# Nanobody mutations against UPF0102 protein A2731_02300

The target was UPF0102 protein A2731_02300 from Candidatus Buchananbacteria.

Target sequence: MSNNKKIGKSGERIAKWYFKNRGYQILETNYHTRQGEIDIICKKDMELVFVEVKTRTSTSFGYPEQAINEQKQKHLAEAIEKFVSEYQGQIELIRIDAICIQLNSHGKASIKHFENIIQDTNHNDFEN

Starting nanobody, numbered sequentially along the chain: EVQLVESGGGLVQAGGSLRLSCVASGITISSKYNAWYRQPPGNERDWVATIYRNKPFYADSVKGRFTVSRDNAKNTLYLQMNSLEPEDTATYYCWDLSSFIWGQGTLVTVSS

Structure prediction before any mutation:
């Protein structure tokens, strides 16, 4: 197992805990389609949330905050539409979030959660 | 190429009605999920209504007054707004799942 794969699994585990601790129900992890993947799909009430997880171990670049580029948005839209077509529950709101996790060499994690990264124009200040 | 264009906003007296339209071009609007949002002056964008698999859902603040609908033949999403109140003053936006895009918005001003 590569070092990057171990780091990614740690970040995904922390992200799942983060959302569970805040009352979300995890519906899927690592949801795959032909065009893309979604790291976490969760819900709270009738709000369905699709989460992109970014994990880093180096502090040389700071927190990995990035806007979802046009190509990534297209892939996300296709994956989300596929999930929604199969979903049996009721949906009032769809939300796309990013969660950035910085791991230090001593296992301590810093978490930054960005809500509505595609649907909220006030988050256009995302760093590249 | 791909656009959502909202229209139908304007100035209206409290108690009045407006019908908003959102016309898509360059794509077919989603048959599964479309939503209306609004942004009051100086505030964040708030959810107003969703149409999901032909079932409507509404924010508590508009329930019973607003009706969302979709006309697939015209590639158009609608929001019928009745019994308007000054608190409904906002720029109204539509959002389409299949394209992930917003329209430019249409301003609704409700005067007392």
């Amino acid at each position: 197992m590569s070092n990057n794969k171990k780091i990614g699994k740690s970040g995904e585990r922390i992200a799942k805990w983060y959302f569970k601790n805040r009352g979300y129900q995890i519906l899927e992890t690592n949801y795959h389609t032909r065009q893309g993947e979604i790291d976490i799909i969760c819900k709270k009430d009738m709000e369905l949330v699709f989460v992109e997880v970014k994990t880093r171990t180096s502090t040389s670049f700071g927190y990995p905050e990035q806007a979802i580029n046009e190509q990534k948005q297209k892939h996300l839209a296709e994956a989300i539409e596929k999930f929604v077509s199969e979903y049996q529950g009721q949906i009032e709101l769809i939300r796309i979030d990013a969660i950035c996790i910085q791991l230090n060499s001593h296992g301590k994690a810093s978490i930054k959660h960005f809500e509505n990264i595609i649907q909220d124009t006030n988050h256009n200040d995302f760093e590249n | 190429e791909v656009q959502l264009v909202e229209s139908g906003g304007g100035l209206v007296q409290a108690g009045g009605s407006l019908r908003l339209s959102c016309v898509a071009s360059g794509i077919t609007i989603s048959s599964k999920y479309n939503a209306w949002y609004r942004q009051p002056p100086g505030n964040e964008r708030d959810w107003v209504a969703t149409i999901y698999r032909n079932k409507p859902f509404y924010a508590d603040s508009v329930k019973g007054r607003f009706t969302v609908s979709r006309d697939n033949a015209k590639n158009t999403l609608y929001l019928q707004m009745n019994s308007l109140e000054p608190e409904d003053t906002a720029t109204y936006y539509c959002w389409d799942l299949s394209s992930f895009i917003w329209g430019q918005g249409t301003l609704v001003t409700v005067s007392s």

All structures and binding outcomes here were computed, not measured.

## Candidate 1

The nanobody mutations T50W, Y52R and R53Y made predicted binding far weaker than for the starting design, which remained the running best. These CDR2 residues had hydrogen-bonded to the target backbone: T50 at E92, Y52 at Y87, and R53 at V84, S85 and Y87. The candidate could not be placed reliably, perhaps because the new side chains could not reproduce that geometry.

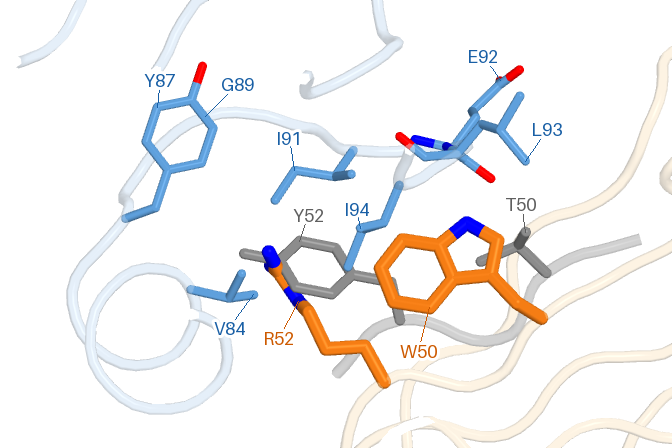
Y52R and T50W near target V84, Y87 and E92, with old side chains in gray, new ones in orange and target residues in blue. Throughout, dashed lines are the polar contacts of just the one model drawn; the text counts only contacts that most of the models share.

## Candidate 2

With K32N, S98A and F100M, the design ranked higher. In CDR1, K32 had rested against target S85, whereas N32 also contacted V84 and hydrogen-bonded to E81. In CDR3, M100 retained most of the phenylalanine's nonpolar contacts, including target L76, A77 and I96, and added a backbone hydrogen bond to Q73. Binder position 98 remained peripheral. The new hydrogen bonds may explain the gain, and all three mutations entered the running best.

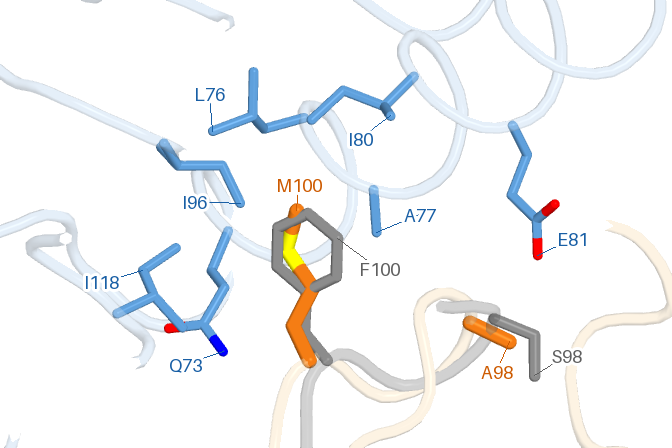
F100M and S98A near target Q73, L76, A77, E81 and I96.

## Candidate 3

The predicted effect of N32P, N54D and M100F was negative. Proline, lacking asparagine's amide group, lost the hydrogen bond to target E81, and binder S30 lost its own bond to that residue. F100 gave up the bond to target Q73, while binder position 54 had no stable contact in either form. The polar losses were a plausible cause, and the running best stood.

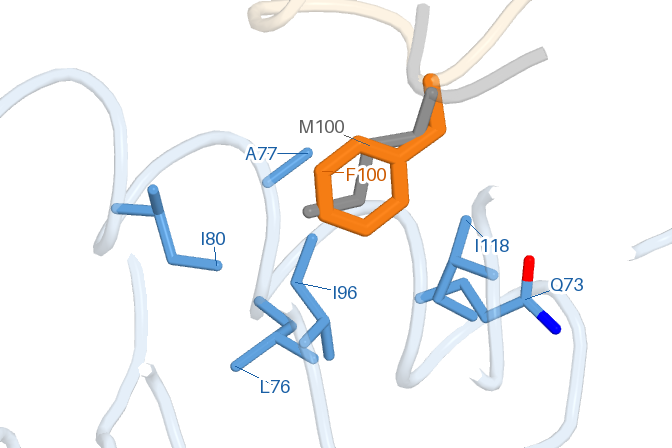
M100F among target Q73, L76, I80 and I96.

## Candidate 4

Combining S30G, T50Y and L97Q left the nanobody much less likely to bind, by the model, with no dependable binding mode. Glycine removed the hydroxyl that had bonded to target E81, tyrosine added bulk beside target E92, and glutamine placed a polar group where leucine had met target I80. Any of these could have contributed, and none was kept.

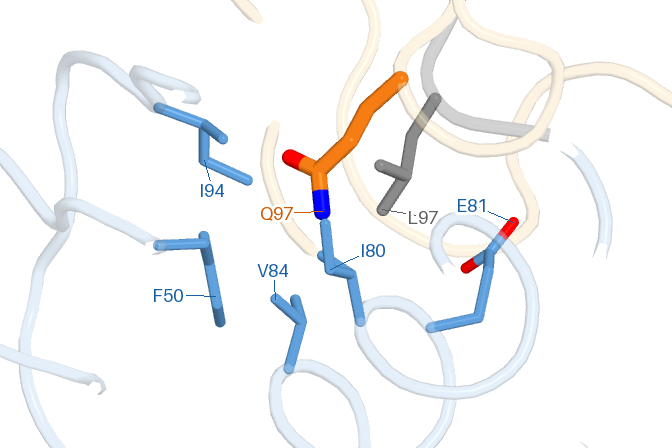
L97Q overlaid on the earlier design's pose, near target I80, E81 and V84.

## Candidate 5

I29L, N32D and M100F ranked far below the running best. D32 still lay against target V84 and S85, but neither it nor binder S30 bonded to E81. F100 again lacked the bond to target Q73, and binder position 29 stayed off the interface. An acidic residue near target E81 may explain why the drop exceeded that of candidate 3.

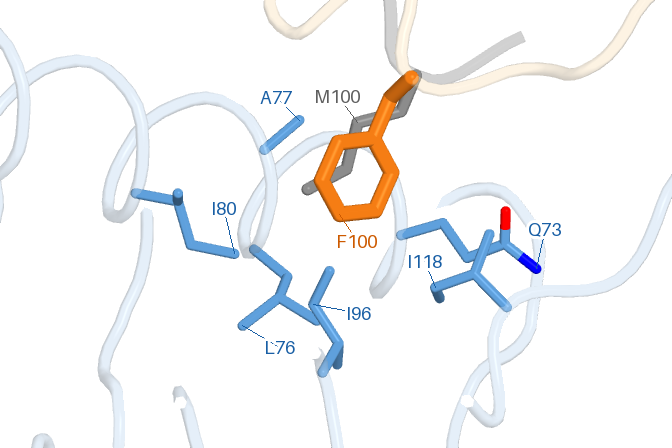
M100F beside target Q73, A77, I96 and I118.

## Candidate 6

Predicted binding was much weaker with Y52L, W95Q and L97K, which were discarded. Binder Y52 had bonded to the backbone of target Y87 and G89, which a leucine side chain cannot do. Binder W95 and L97 had covered target I96 and I80, respectively, and polar replacements probably suited those residues poorly. The modelled complex was too uncertain to confirm this.

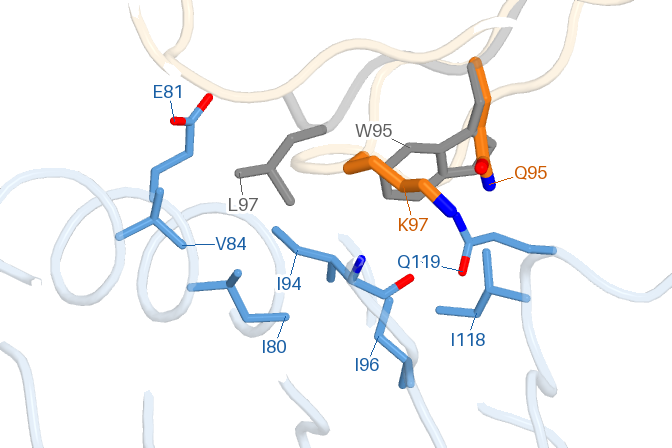
L97K and W95Q overlaid on the earlier design's pose, near target I80, I96 and Q119.

## Candidate 7

S30L, Y33H and Y52W had a strongly negative predicted effect and were not retained. Leucine could not replace the serine's bond to target E81, and histidine offered a smaller, more polar ring where tyrosine had lain against target L93 and I94. Without a trustworthy structure, the part played by the larger ring at binder position 52 was unresolved.

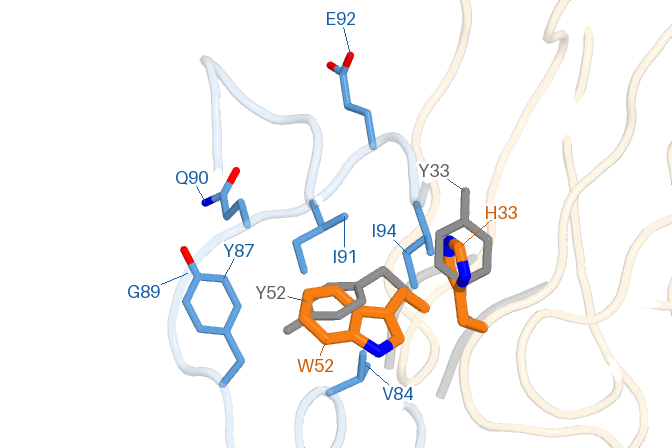
Y52W and Y33H overlaid on the earlier design's pose, near target Y87, E92 and I94.

## Candidate 8

The candidate carrying T50N, R53F and L97H ranked far lower and could not be positioned reliably. Arginine can donate hydrogen bonds to the exposed carbonyls at a helix end, as binder R53 appeared to do around target V84, S85 and Y87, whereas phenylalanine cannot. The binder's contacts with target E92 and I80 may also have suffered. The running best was unchanged.

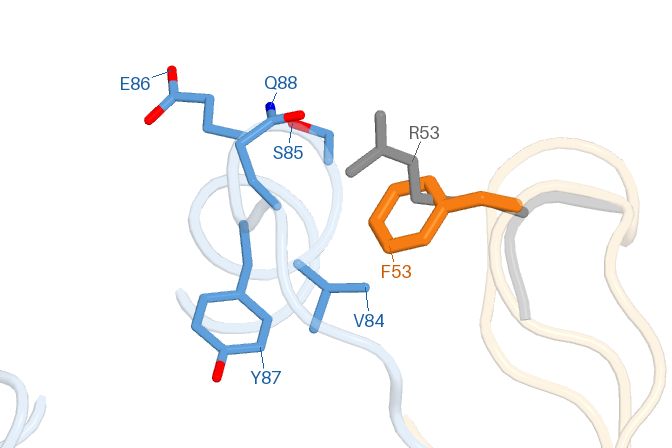
R53F overlaid on the earlier design's pose, near target V84, S85 and Y87.

## Candidate 9

Y52W, K55L and M100Y made binding far less likely, by the model, and were dropped. No credible complex emerged. Binder K55 had only grazed target Q90, but M100 had sat against target L76, A77 and I96, where a rigid, hydroxyl-bearing ring may have fitted poorly. As in candidate 7, the effect of W52 was not isolated.

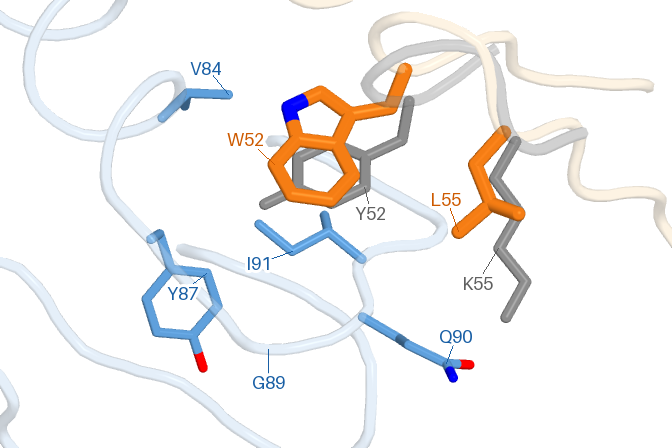
Y52W and K55L overlaid on the earlier design's pose, near target Y87, Q90 and I91.

## Candidate 10

With Y33R, F57Q and A98Y, predicted binding fell far below the running best, and the orientation was uncertain. Arginine brought charge toward nonpolar target L93 and I94, and glutamine removed the ring that had contacted target M46, Q90 and E92. The tyrosine at binder position 98 may also have crowded target A77 and E81.

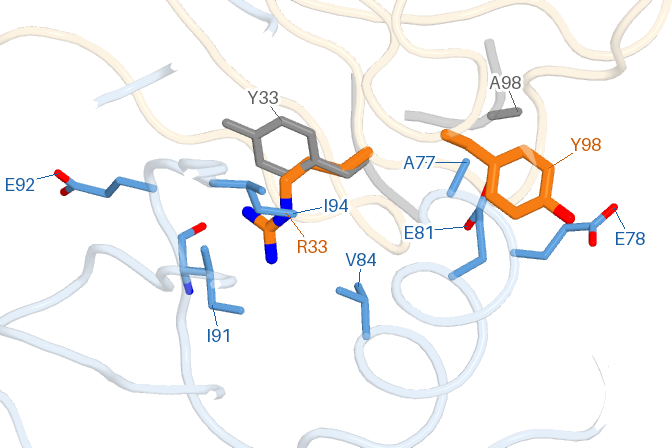
Y33R and A98Y overlaid on the earlier design's pose, near target A77, E81 and I94.

## Candidate 11

The predicted effect of Y33V, W95L and L97V was large and negative, so the running best stood. Each mutation put a smaller nonpolar side chain where the binder had contacted target I94, I96 or I80. No reliable complex was obtained, suggesting that hydrophobic character alone was insufficient without the reach to meet this surface.

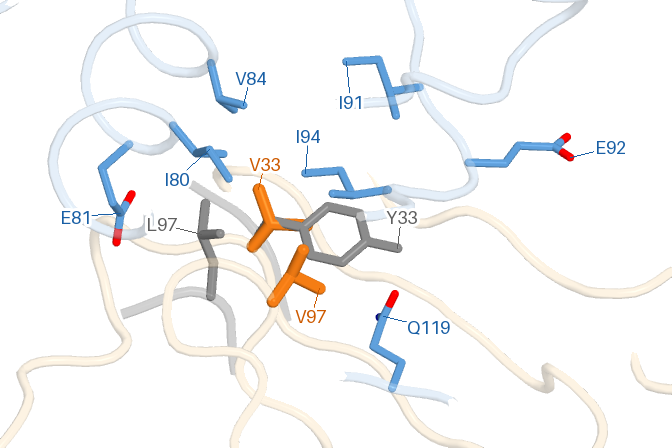
L97V and Y33V overlaid on the earlier design's pose, near target I80, V84 and I94.

## Candidate 12

T50S, R53L and F57W ranked much lower and were set aside. Serine preserved the hydroxyl near target E92, and tryptophan enlarged the ring near target Q90. Leucine, however, could not supply the arginine's hydrogen bonds to the target backbone. That loss, shared with candidates 1 and 8, was a possible cause, although the binding mode was unresolved.

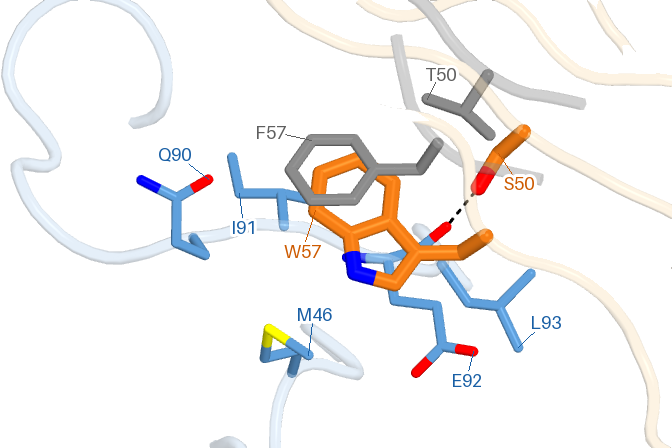
F57W and T50S near target M46, Q90 and E92.

## Candidate 13

Predicted binding was weaker after N32G, T50V and K55S, and none was carried forward. G32 and S55 made no stable target contact, and binder S30 lost its bond to target E81. V50, similar in shape to threonine but lacking its hydroxyl, lost the bond to the target's E92 backbone. New nonpolar contacts elsewhere apparently failed to compensate.

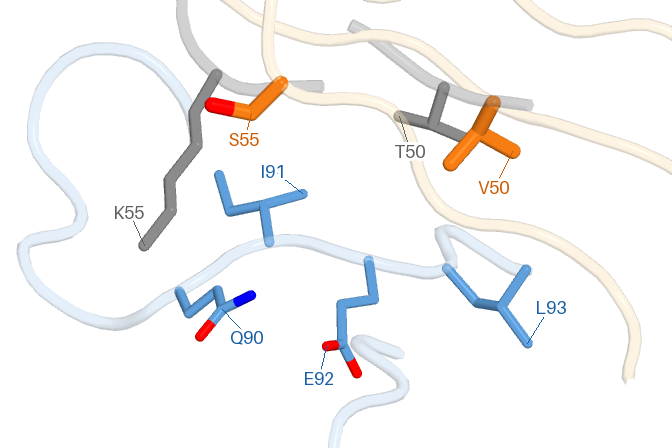
T50V and K55S near target Q90, E92 and L93.

## Candidate 14

S31P, Y52W and F57H made the nanobody more likely to bind, by the model, and gave a new running best. W52 lay against target V84, Y87, Q90 and I91, keeping the hydrogen bond to the G89 backbone but losing that to Y87. H57 gave up contact with target M46 and hydrogen-bonded to Q90, while P31 only brushed E81. Broader ring contact and the histidine bond may both have helped. Tryptophan was thus acceptable here, suggesting that the accompanying mutations had hurt candidates 7 and 9.

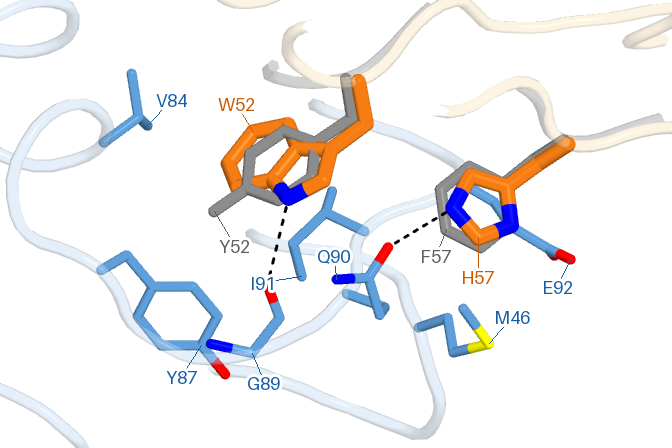
Y52W and F57H near target V84, Y87, G89 and Q90.

## Candidate 15

S30D, L97Y and S99E had a strongly negative predicted effect and were discarded. D30 replaced a hydrogen bond to target E81 with a nearby like charge, and binder N32 lost its bond there too. Binder positions 99 and 100 both lost backbone bonds to target Q73. Y97 reached target V84 and I94, but repulsion and the missing bonds probably outweighed any benefit.

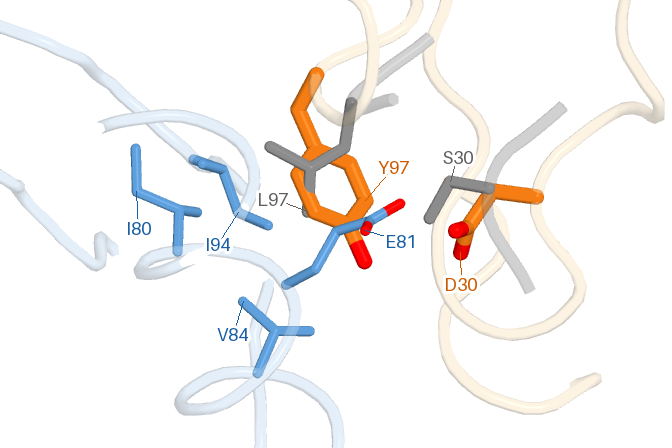
L97Y and S30D near target I80, E81, V84 and I94.

## Candidate 16

With Y33V, K55N and L97Y, the design ranked far below the running best and had no dependable placement. As in candidate 11, valine removed the ring that had covered target L93 and I94. Binder position 55 had been marginal, while the larger Y97 may have disturbed the fit at target I80 and E81.

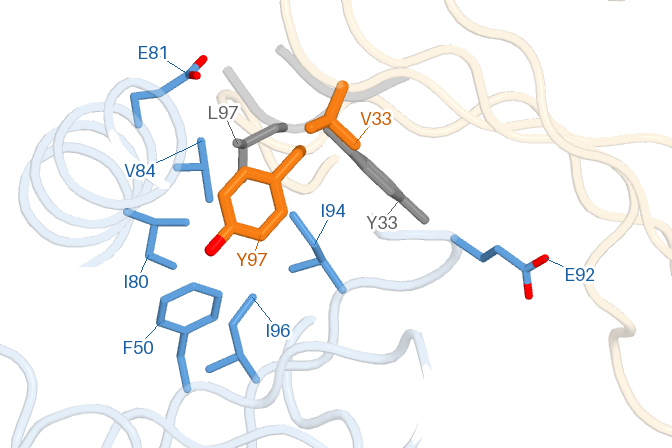
L97Y and Y33V overlaid on the earlier design's pose, near target I80, E81 and I94.

## Candidate 17

S30N, N32P and L97M made predicted binding much weaker, leaving the running best in place. N30 and P32 both lost hydrogen bonds to target E81. M97 extended to target V84 and I94, but, as in candidate 15, wider nonpolar contact did not appear to offset the polar losses.

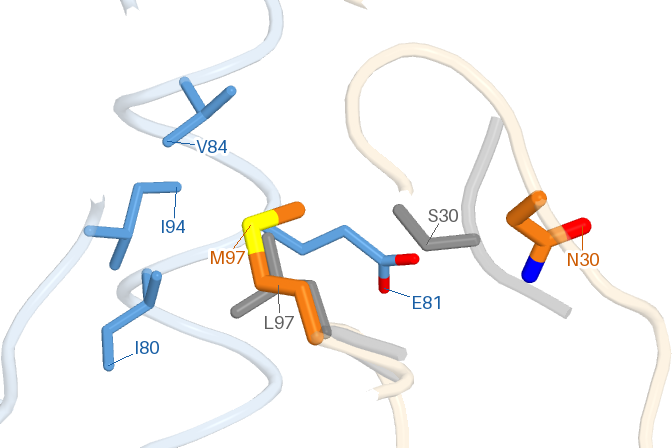
L97M and S30N near target I80, E81, V84 and I94.

## Candidate 18

The predicted effect of I29L, Y33F and K55E was positive, and all three were kept. F33 retained contact with target E92, L93 and I94 without the tyrosine's hydrogen bonds to their backbone region, suggesting that the ring mattered more than its hydroxyl. E55 settled against target Q90, which lysine had only grazed, and L29 remained off the interface. These small contact changes did not clearly explain the gain.

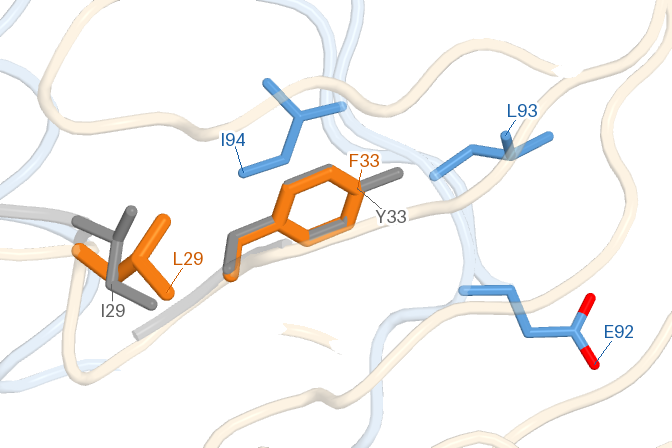
Y33F and I29L, shown with target E92, L93 and I94.

## Final design and target preferences

Candidate 18 was the overall best, ranking far above the start with a confidently predicted interface. It carried I29L, S31P, K32N, Y33F, Y52W, K55E, F57H, S98A and F100M.

Final sequence: EVQLVESGGGLVQAGGSLRLSCVASGITLSPNFNAWYRQPPGNERDWVATIWRNEPHYADSVKGRFTVSRDNAKNTLYLQMNSLEPEDTATYYCWDLASMIWGQGTLVTVSS

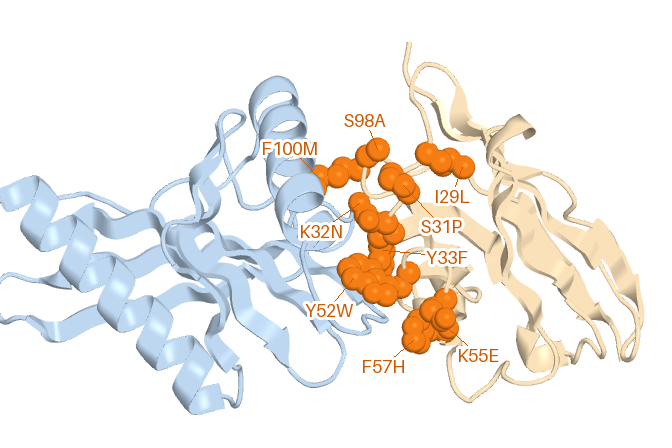
The final complex, with the target in pale blue, the binder in pale orange and side chains differing from the start as orange spheres.

Because mutations were always combined, individual preferences remained inferences. The predictions favored neutral hydrogen-bond donors, binder S30 and N32, at target E81, and donors such as T50 and R53 at the target backbone of E92 and of V84, S85 and Y87.

They also favored a phenyl ring at binder position 33 against target L93 and I94, a large aromatic at 52 against target V84, Y87 and I91, and a polar ring at 57 beside target Q90. Leucine at binder position 97 and flexible methionine at 100 suited the nonpolar target surface formed by L76, A77, I80 and I96, with M100 also bonding through its backbone to Q73. In the binder framework, Y37 and W47 covered target L93, W102 met Q119, and R45 formed a salt bridge with D120.

The predictions argued against acidic residues near target E81, removing the donors at binder positions 30, 32, 50 and 53, and small or charged residues at 33. Every candidate that replaced binder L97 or R53 ranked far lower, and added nonpolar contact did not make up for losing the hydrogen bonds to target E81.